Reading a nanobody's interface with an SCP2 domain-containing protein

The starting design is a nanobody of 126 residues that sits against a helix and nearby strands and loops of its target, an SCP2 domain-containing protein. All structures and outcomes here are computed, and none has been measured in an experiment. Residues are numbered sequentially along each chain, without an antibody numbering scheme.

Target: MPADDANPATMEPREFALLVKNTPTSELRRMMRGEKRTAVLDELFARMPSVFRAERARGLEAVVHWNVGDRPDGGTDVYELVISGGRCAISARPDREPGLTLTLGAVDFLQLVTGNAHALALVMRGKMRTKGDLALTAKFPSLFDIPRAGRPAAGSA

Starting design: QVQLQESGGGLVQAGGSLRLSCAASGNTDSILRMGWYRQAPGKERELVASITFRGATYYADSVKGRFTISRDNAKNTVYLQMNSLKPEDTAVYYCAAGDYSNGDYYGSWLGYFDYWGQGTQVTVSS

Predicted complex (target, then binder):
């Protein structure tokens, strides 16, 4: 399946992860600069709570902003994730003051949320910038169980 | 809770147009996708069109090029502009919305909606 025909809303999460793994970076960038960007980002963020590990977030109240770059105009799209009451949800509008802001390009975001890259490696390589609460920053990756591309799923998405 | 109120249904001749509206109220900040379903007598309910909170759209093949979904963020309202109507478009049209806040896994979120309106009848006469 060509990358510009891919839609995570109609694909199994593991199939999308393999597509991202096997697609050249230049083609992924073209997809994320085109008309499919918003549909792809909206689906991936909407699915993010499904891999949330509530048992590791007992008592945690947090607002996280994801600034996703690689827009044709040089800007970012902001997605707001709220952790409250043992639940994780994406807000329709990113109106809350964040305790943590994560900034990365759209291709690096695809690699991260499909298990094709590690958050710490992205930070150490200067591909993802973090700003905010140090304790939350350190804890945040452990709050999600992202399935790995190319491995049998222990559970889906 | 989210409540959905449809309007704009009615009787129209084939080739005509109608505009459906759906106003959302309640906890609307949580809505990530809104859409329109239709159900003709004796048929299963089918997804006609949907729009995400950032404006990404989906259309069923049977309505592409004839129907347009849009939204007014300030009014928490979505619209379905239906042009070039055919007798086979006759159905009860339902507004639907999804908030996805509980994080449950689902295979395709295009068809996952938590809240439903009561429906509005569209009848296209030949």

In the binder's CDR1, D29 pairs its backbone with target A92 and forms a salt bridge with target R93, while L32 rests against target A46 and I90. In CDR2, T52, F53 and R54 gather around target D42, and A56 lies against target T38 and A39. CDR3 reaches target A9, P13 and the helix bearing E43, A46 and R47. Each variant is made from the working design, the best so far, and compared with it.

1. Q: What happens with R54->S in CDR2 and S101->L in CDR3? R54 lies against target D42 and Y79 and hydrogen-bonds to the backbone of target V78, while S101 has no consistent contact. A: The variant ranks far lower and is set aside. It has no reliable pose. Serine probably lacks the reach to replace arginine, but the two mutations cannot be judged separately here.

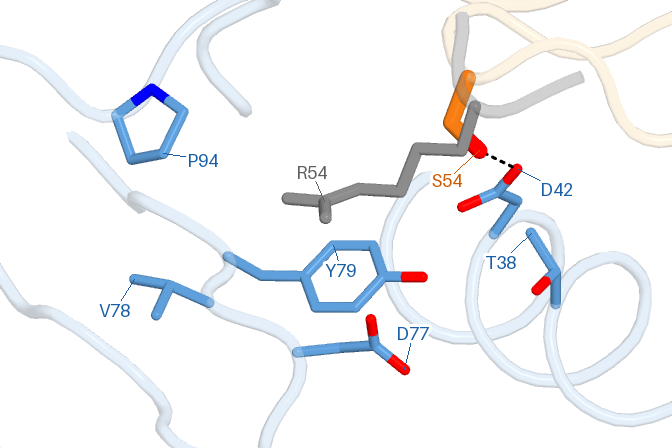
R54->S near target D42, V78 and Y79, with the old side chain in gray, the new one in orange and target residues in blue. In every panel, a dashed line is a polar contact in that particular model; only those that persist from model to model count as bonds in the text.

2. Q: Y106 in CDR3 makes no lasting contact with the target. How does Y106->I fare? A: Predicted affinity is much lower, and the model cannot place the binder with confidence. No lost contact explains this. Isoleucine branches close to the backbone, which may constrain the shape of the loop.

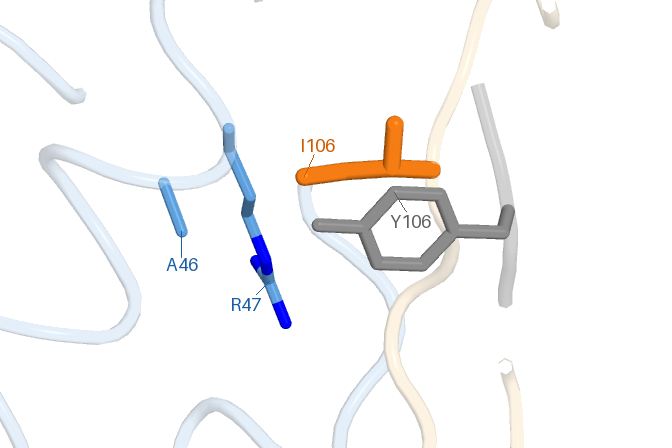
Y106->I with target A46 and R47.

3. Q: W109 in CDR3 covers target A9, D42, E43 and A46 and hydrogen-bonds to E43. What does W109->G do? A: It is predicted to diminish binding sharply. No dependable pose emerges, probably because glycine removes a broad ring surface and loosens the backbone as well.

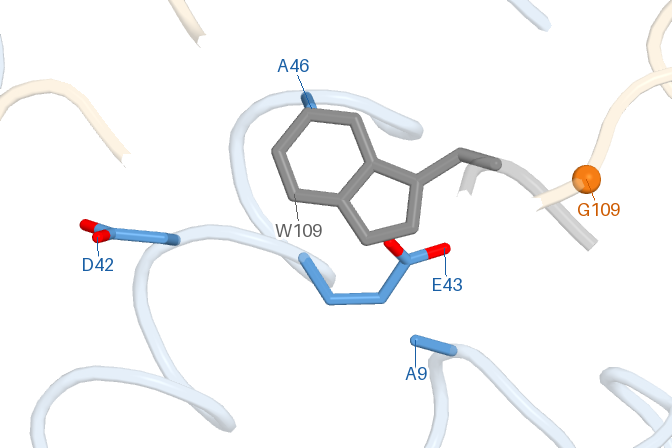
W109->G laid onto the earlier design's pose, with target A9, D42, E43 and A46.

4. Q: G103 in CDR3 only grazes target S50. What comes of G103->N? A: This variant is a poorer predicted binder, and its placement is uncertain. The slight original contact explains little, though the loop may need glycine's small size or backbone freedom.

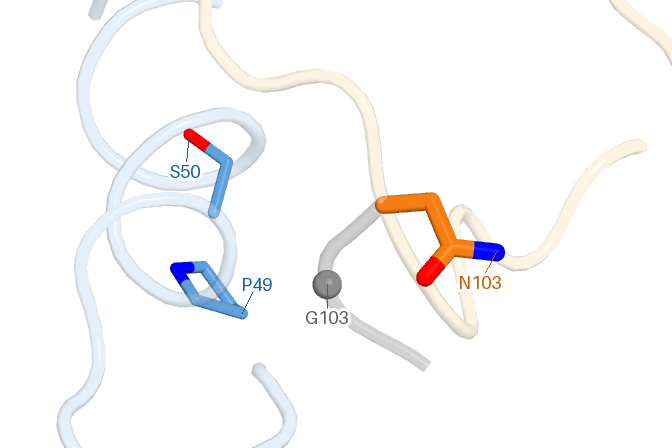
G103->N laid onto the earlier design's pose, with target P49 and S50.

5. Q: I31 in CDR1 brushes target A92. What is the effect of I31->V, which shortens it by one carbon? A: The variant ranks higher and becomes the working design. V31 still only brushes A92, but in CDR3, W109 gains contact with target S50 and L110 forms a backbone hydrogen bond with target A9. The benefit therefore seems indirect, perhaps a small change in how the loops settle.

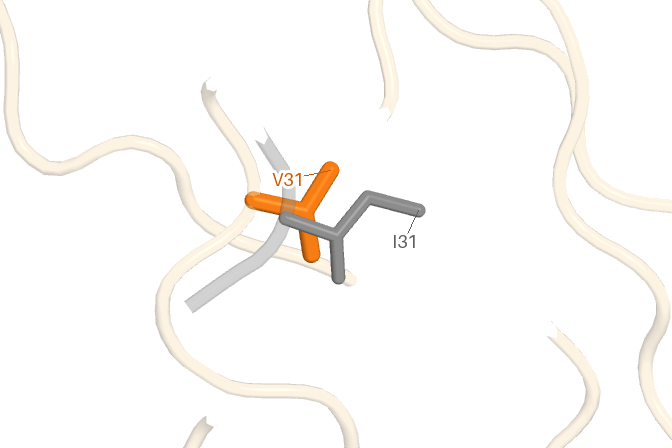
I31->V, with no target residue close enough to be drawn.

6. Q: In the working design, which now carries V31, Y106 lies against target R14 and P147. How does Y106->L compare? A: Predicted affinity is lower. L106 finds no stable contact. Binder S101 meets target A89 and Y105 bonds to target E43, but Y105 leaves target P147, W109 leaves target S50, and L110 loses its backbone bond to target A9. In this version of CDR3, leucine appears to shift the loop without finding a seat of its own.

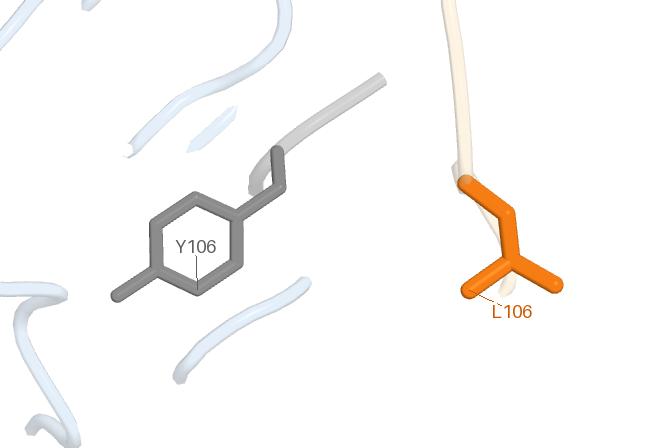
Y106->L, with the old binder laid onto the new pose and no target residue close enough to be drawn.

7. Q: V31 in CDR1 is in marginal contact with target A92. What follows from V31->T, similar in shape but bearing a hydroxyl? A: The mutation is predicted to be deleterious. T31 has no regular contact, and although Y100 gains a hydrogen bond to target E43, L32 leaves target A46 and L110 loses its backbone bond to target A9. A small nonpolar side chain here may position the loops best.

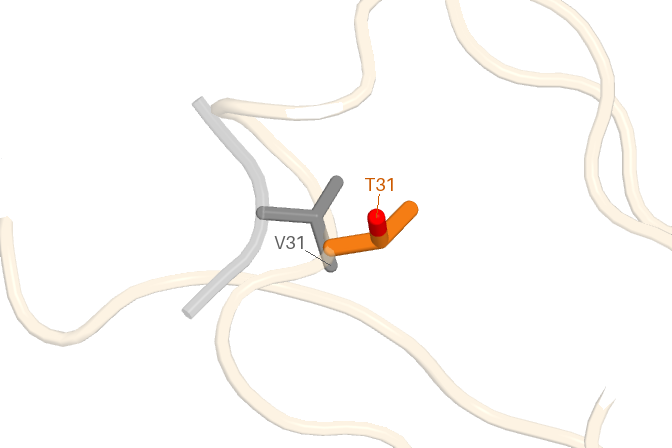
V31->T, with no target residue close enough to be drawn.

8. Q: R54 in CDR2 still meets target D42, Y79 and the V78 backbone. What does R54->Y do by itself? A: The variant ranks far lower, with no trustworthy pose. Tyrosine is large, but it lacks the flexible chain and positive charge that probably let arginine reach the V78 backbone while lying near acidic D42.

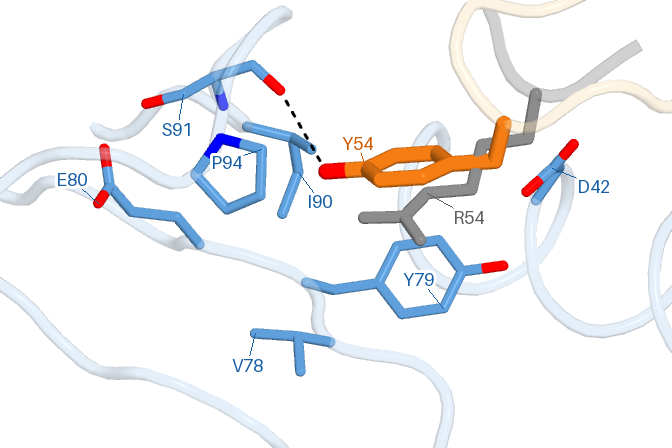
R54->Y with target D42, V78, Y79 and I90.

9. Q: F53 in CDR2 nestles among target D42, Y79, I90 and A92. How does F53->I turn out? A: It gives a much poorer predicted binder that the model cannot dock with confidence. Both side chains are hydrophobic, so this patch likely depends on the size and flat shape of the ring.

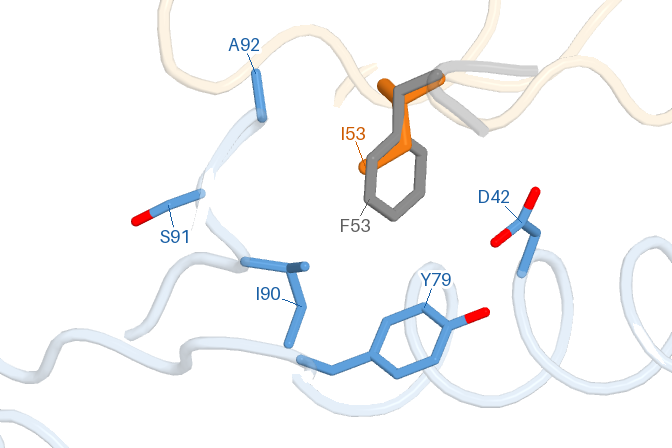
F53->I with target D42, Y79, I90 and A92.

10. Q: What if R54->Y is combined with S101->L? R54 holds its contacts with target D42, V78 and Y79, and S101 in CDR3 lightly touches target R87. A: Predicted affinity falls steeply, and the pose is unresolved. R54->Y alone already causes a large drop, so the result says little about L101, except that it offers no rescue.

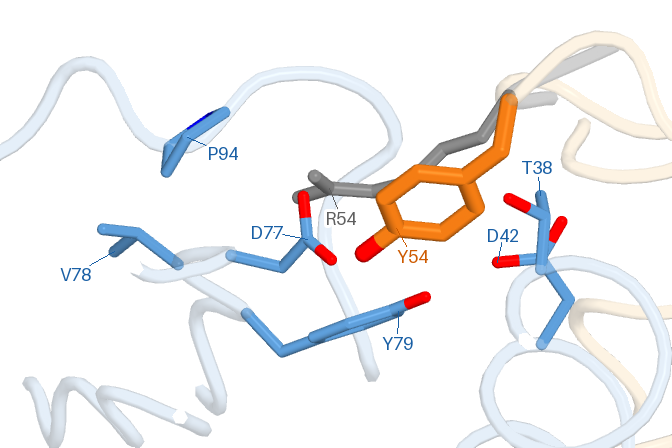
R54->Y laid onto the earlier design's pose, with target D42, V78 and Y79.

11. Q: W109 in CDR3 now spans target E43, A46, R47 and S50. What happens with W109->P? A: The variant ranks lower. P109 touches target T10 instead of the helix, while Y105 loses target P147 and L110 loses target A9. Proline's rigidity may preserve more of the loop than glycine does, but its small ring cannot cover what tryptophan covers.

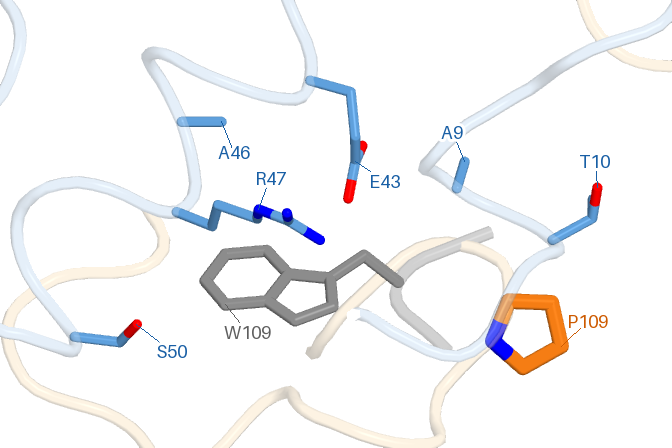
W109->P with target T10, E43, A46, R47 and S50.

12. Q: How does F53->Y fare together with W109->P? F53 contacts target D42, Y79, I90 and A92, and W109 contacts target E43, A46, R47 and S50. A: The pair is predicted to diminish binding. Y53 keeps only A92, P109 skims target A9 and E43, and Y105 loses target P147. The added hydroxyl may fit poorly, but W109->P ranks lower by itself, so the effect of F53->Y remains unclear.

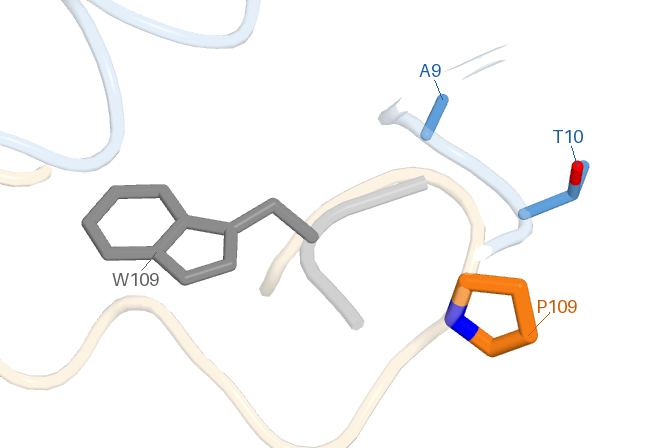
W109->P, with the old binder laid onto the new pose and target A9 and T10 drawn.

13. Q: Y100 in CDR3 leans on target A46. What is the result of Y100->I? A: Predicted affinity is far lower, and no convincing pose is found. That modest contact hardly accounts for the drop, so the aromatic ring may also support the fold of CDR3.

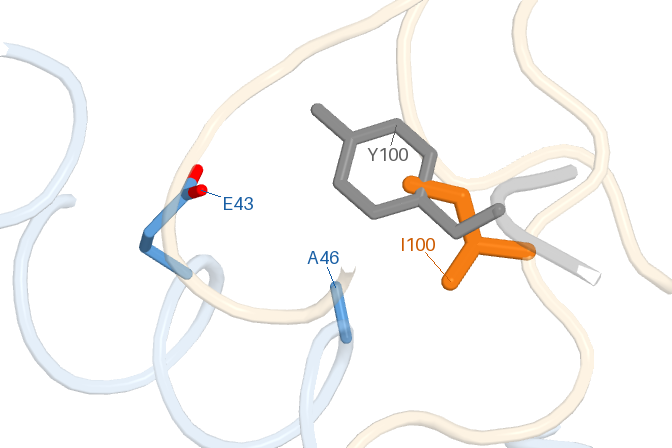
Y100->I laid onto the earlier design's pose, with target E43 and A46.

14. Q: With Y106 in CDR3 resting against target R14 and P147, what does Y106->G do? A: The mutation is predicted to be strongly deleterious, leaving the binder's position in doubt. Removing the side chain gives up its contact surface and probably makes this long loop too flexible.

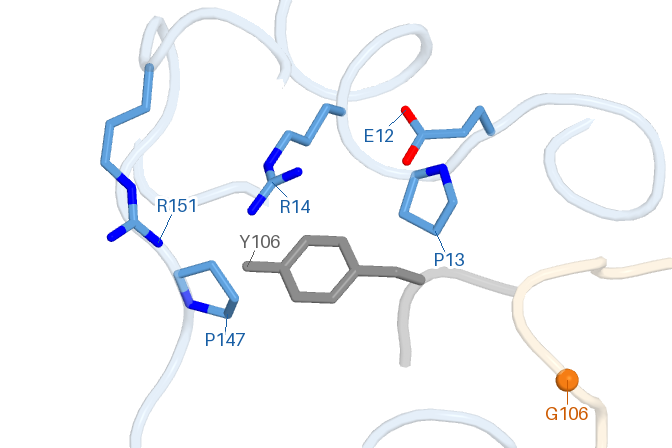
Y106->G laid onto the earlier design's pose, with target P13, R14 and P147.

15. Q: What comes of D104->Y with Y105->P, neighbours in CDR3? D104 just reaches target S50, while Y105 contacts target R47, V51 and P147 and hydrogen-bonds to the backbone of target V113. A: Together they are predicted to boost binding, and both join V31 in the working design. Y104 hydrogen-bonds to target E43 and lies along E43, A46 and R47, whereas P105 makes no persistent contact. Framework N76 gains a bond to target R93, though W109 gives up target R47 and S50, and L110 loses its backbone bond to target A9. Tyrosine plausibly suits this helix better than an acid near E43, and proline may stiffen the loop, but neither mutation is tested alone.

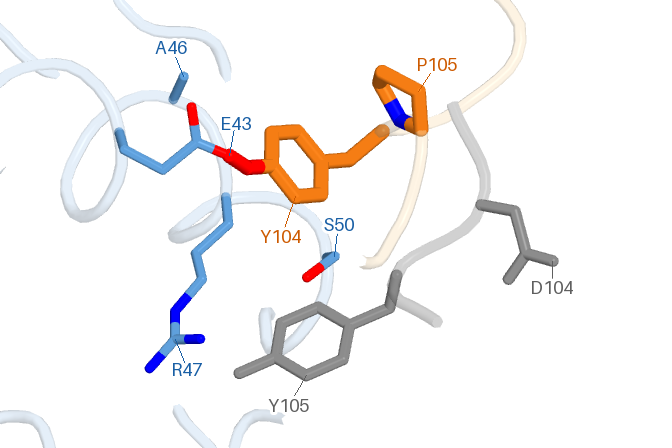
D104->Y and Y105->P, with the old binder laid onto the new pose and target E43, A46, R47 and S50 drawn.

16. Q: Following Y104 and P105 in CDR3, Y106 now touches target P13. How does Y106->L fare in this setting? A: The variant ranks far higher and becomes the working design. L106 keeps P13 and adds target R47 and S50. Binder N102 hydrogen-bonds to target R87, the backbone of Y104 bonds to target S50, and W109 pairs its backbone with target A9, while N76 loses its bond to target R93. The same mutation ranks lower in variant 6, so the changes at 104 and 105 probably reshape the loop and let leucine fit between P13 and the R47 helix.

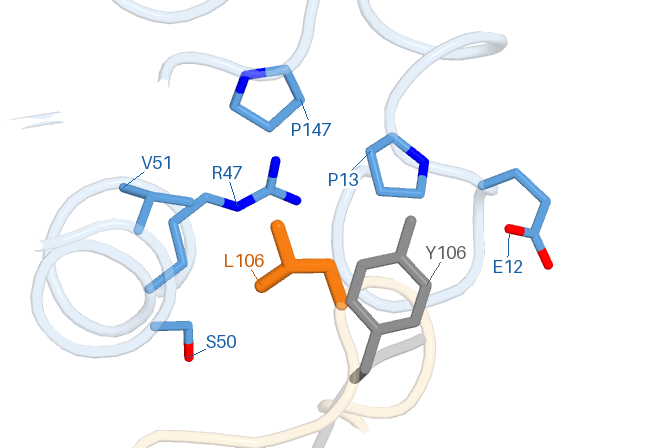
Y106->L with target P13, R47, S50 and V51.

The best design overall carries I31->V, D104->Y, Y105->P and Y106->L. It ranks far higher than the starting design, and its interface is predicted with confidence.

Final design: QVQLQESGGGLVQAGGSLRLSCAASGNTDSVLRMGWYRQAPGKERELVASITFRGATYYADSVKGRFTISRDNAKNTVYLQMNSLKPEDTAVYYCAAGDYSNGYPLGSWLGYFDYWGQGTQVTVSS

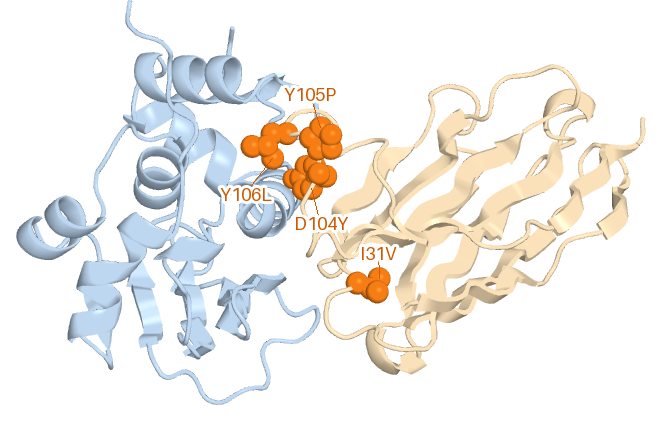
The whole final complex, with the target in pale blue, the binder in pale orange and the side chains that differ from the start as orange spheres.

What does this target want from a binder? Around target D42, V78 and Y79, the predictions favor phenylalanine at binder position 53 and arginine at 54, with T52 hydrogen-bonding to D42. Binder D29, S30 and L32 hold the stretch from target I90 to A92, and the nearly noncontacting position 31 does best with valine among the residues tried.

Along the target helix from E43 to S50, the predictions favor large aromatics: tryptophan at binder position 109 and tyrosine at 104, the latter introduced with proline at 105. With that pair in place, leucine at 106 is preferred against target P13, R47 and S50. They also favor keeping Y100 and G103, possibly for the shape of the loop.

The modelled results argue against trading the aromatics at 53, 100 or 109 for smaller side chains, replacing R54, or making position 31 polar. Isoleucine and glycine at 106 both fare poorly in the earlier loop, and leucine there is predicted to be beneficial only once its neighbours have changed.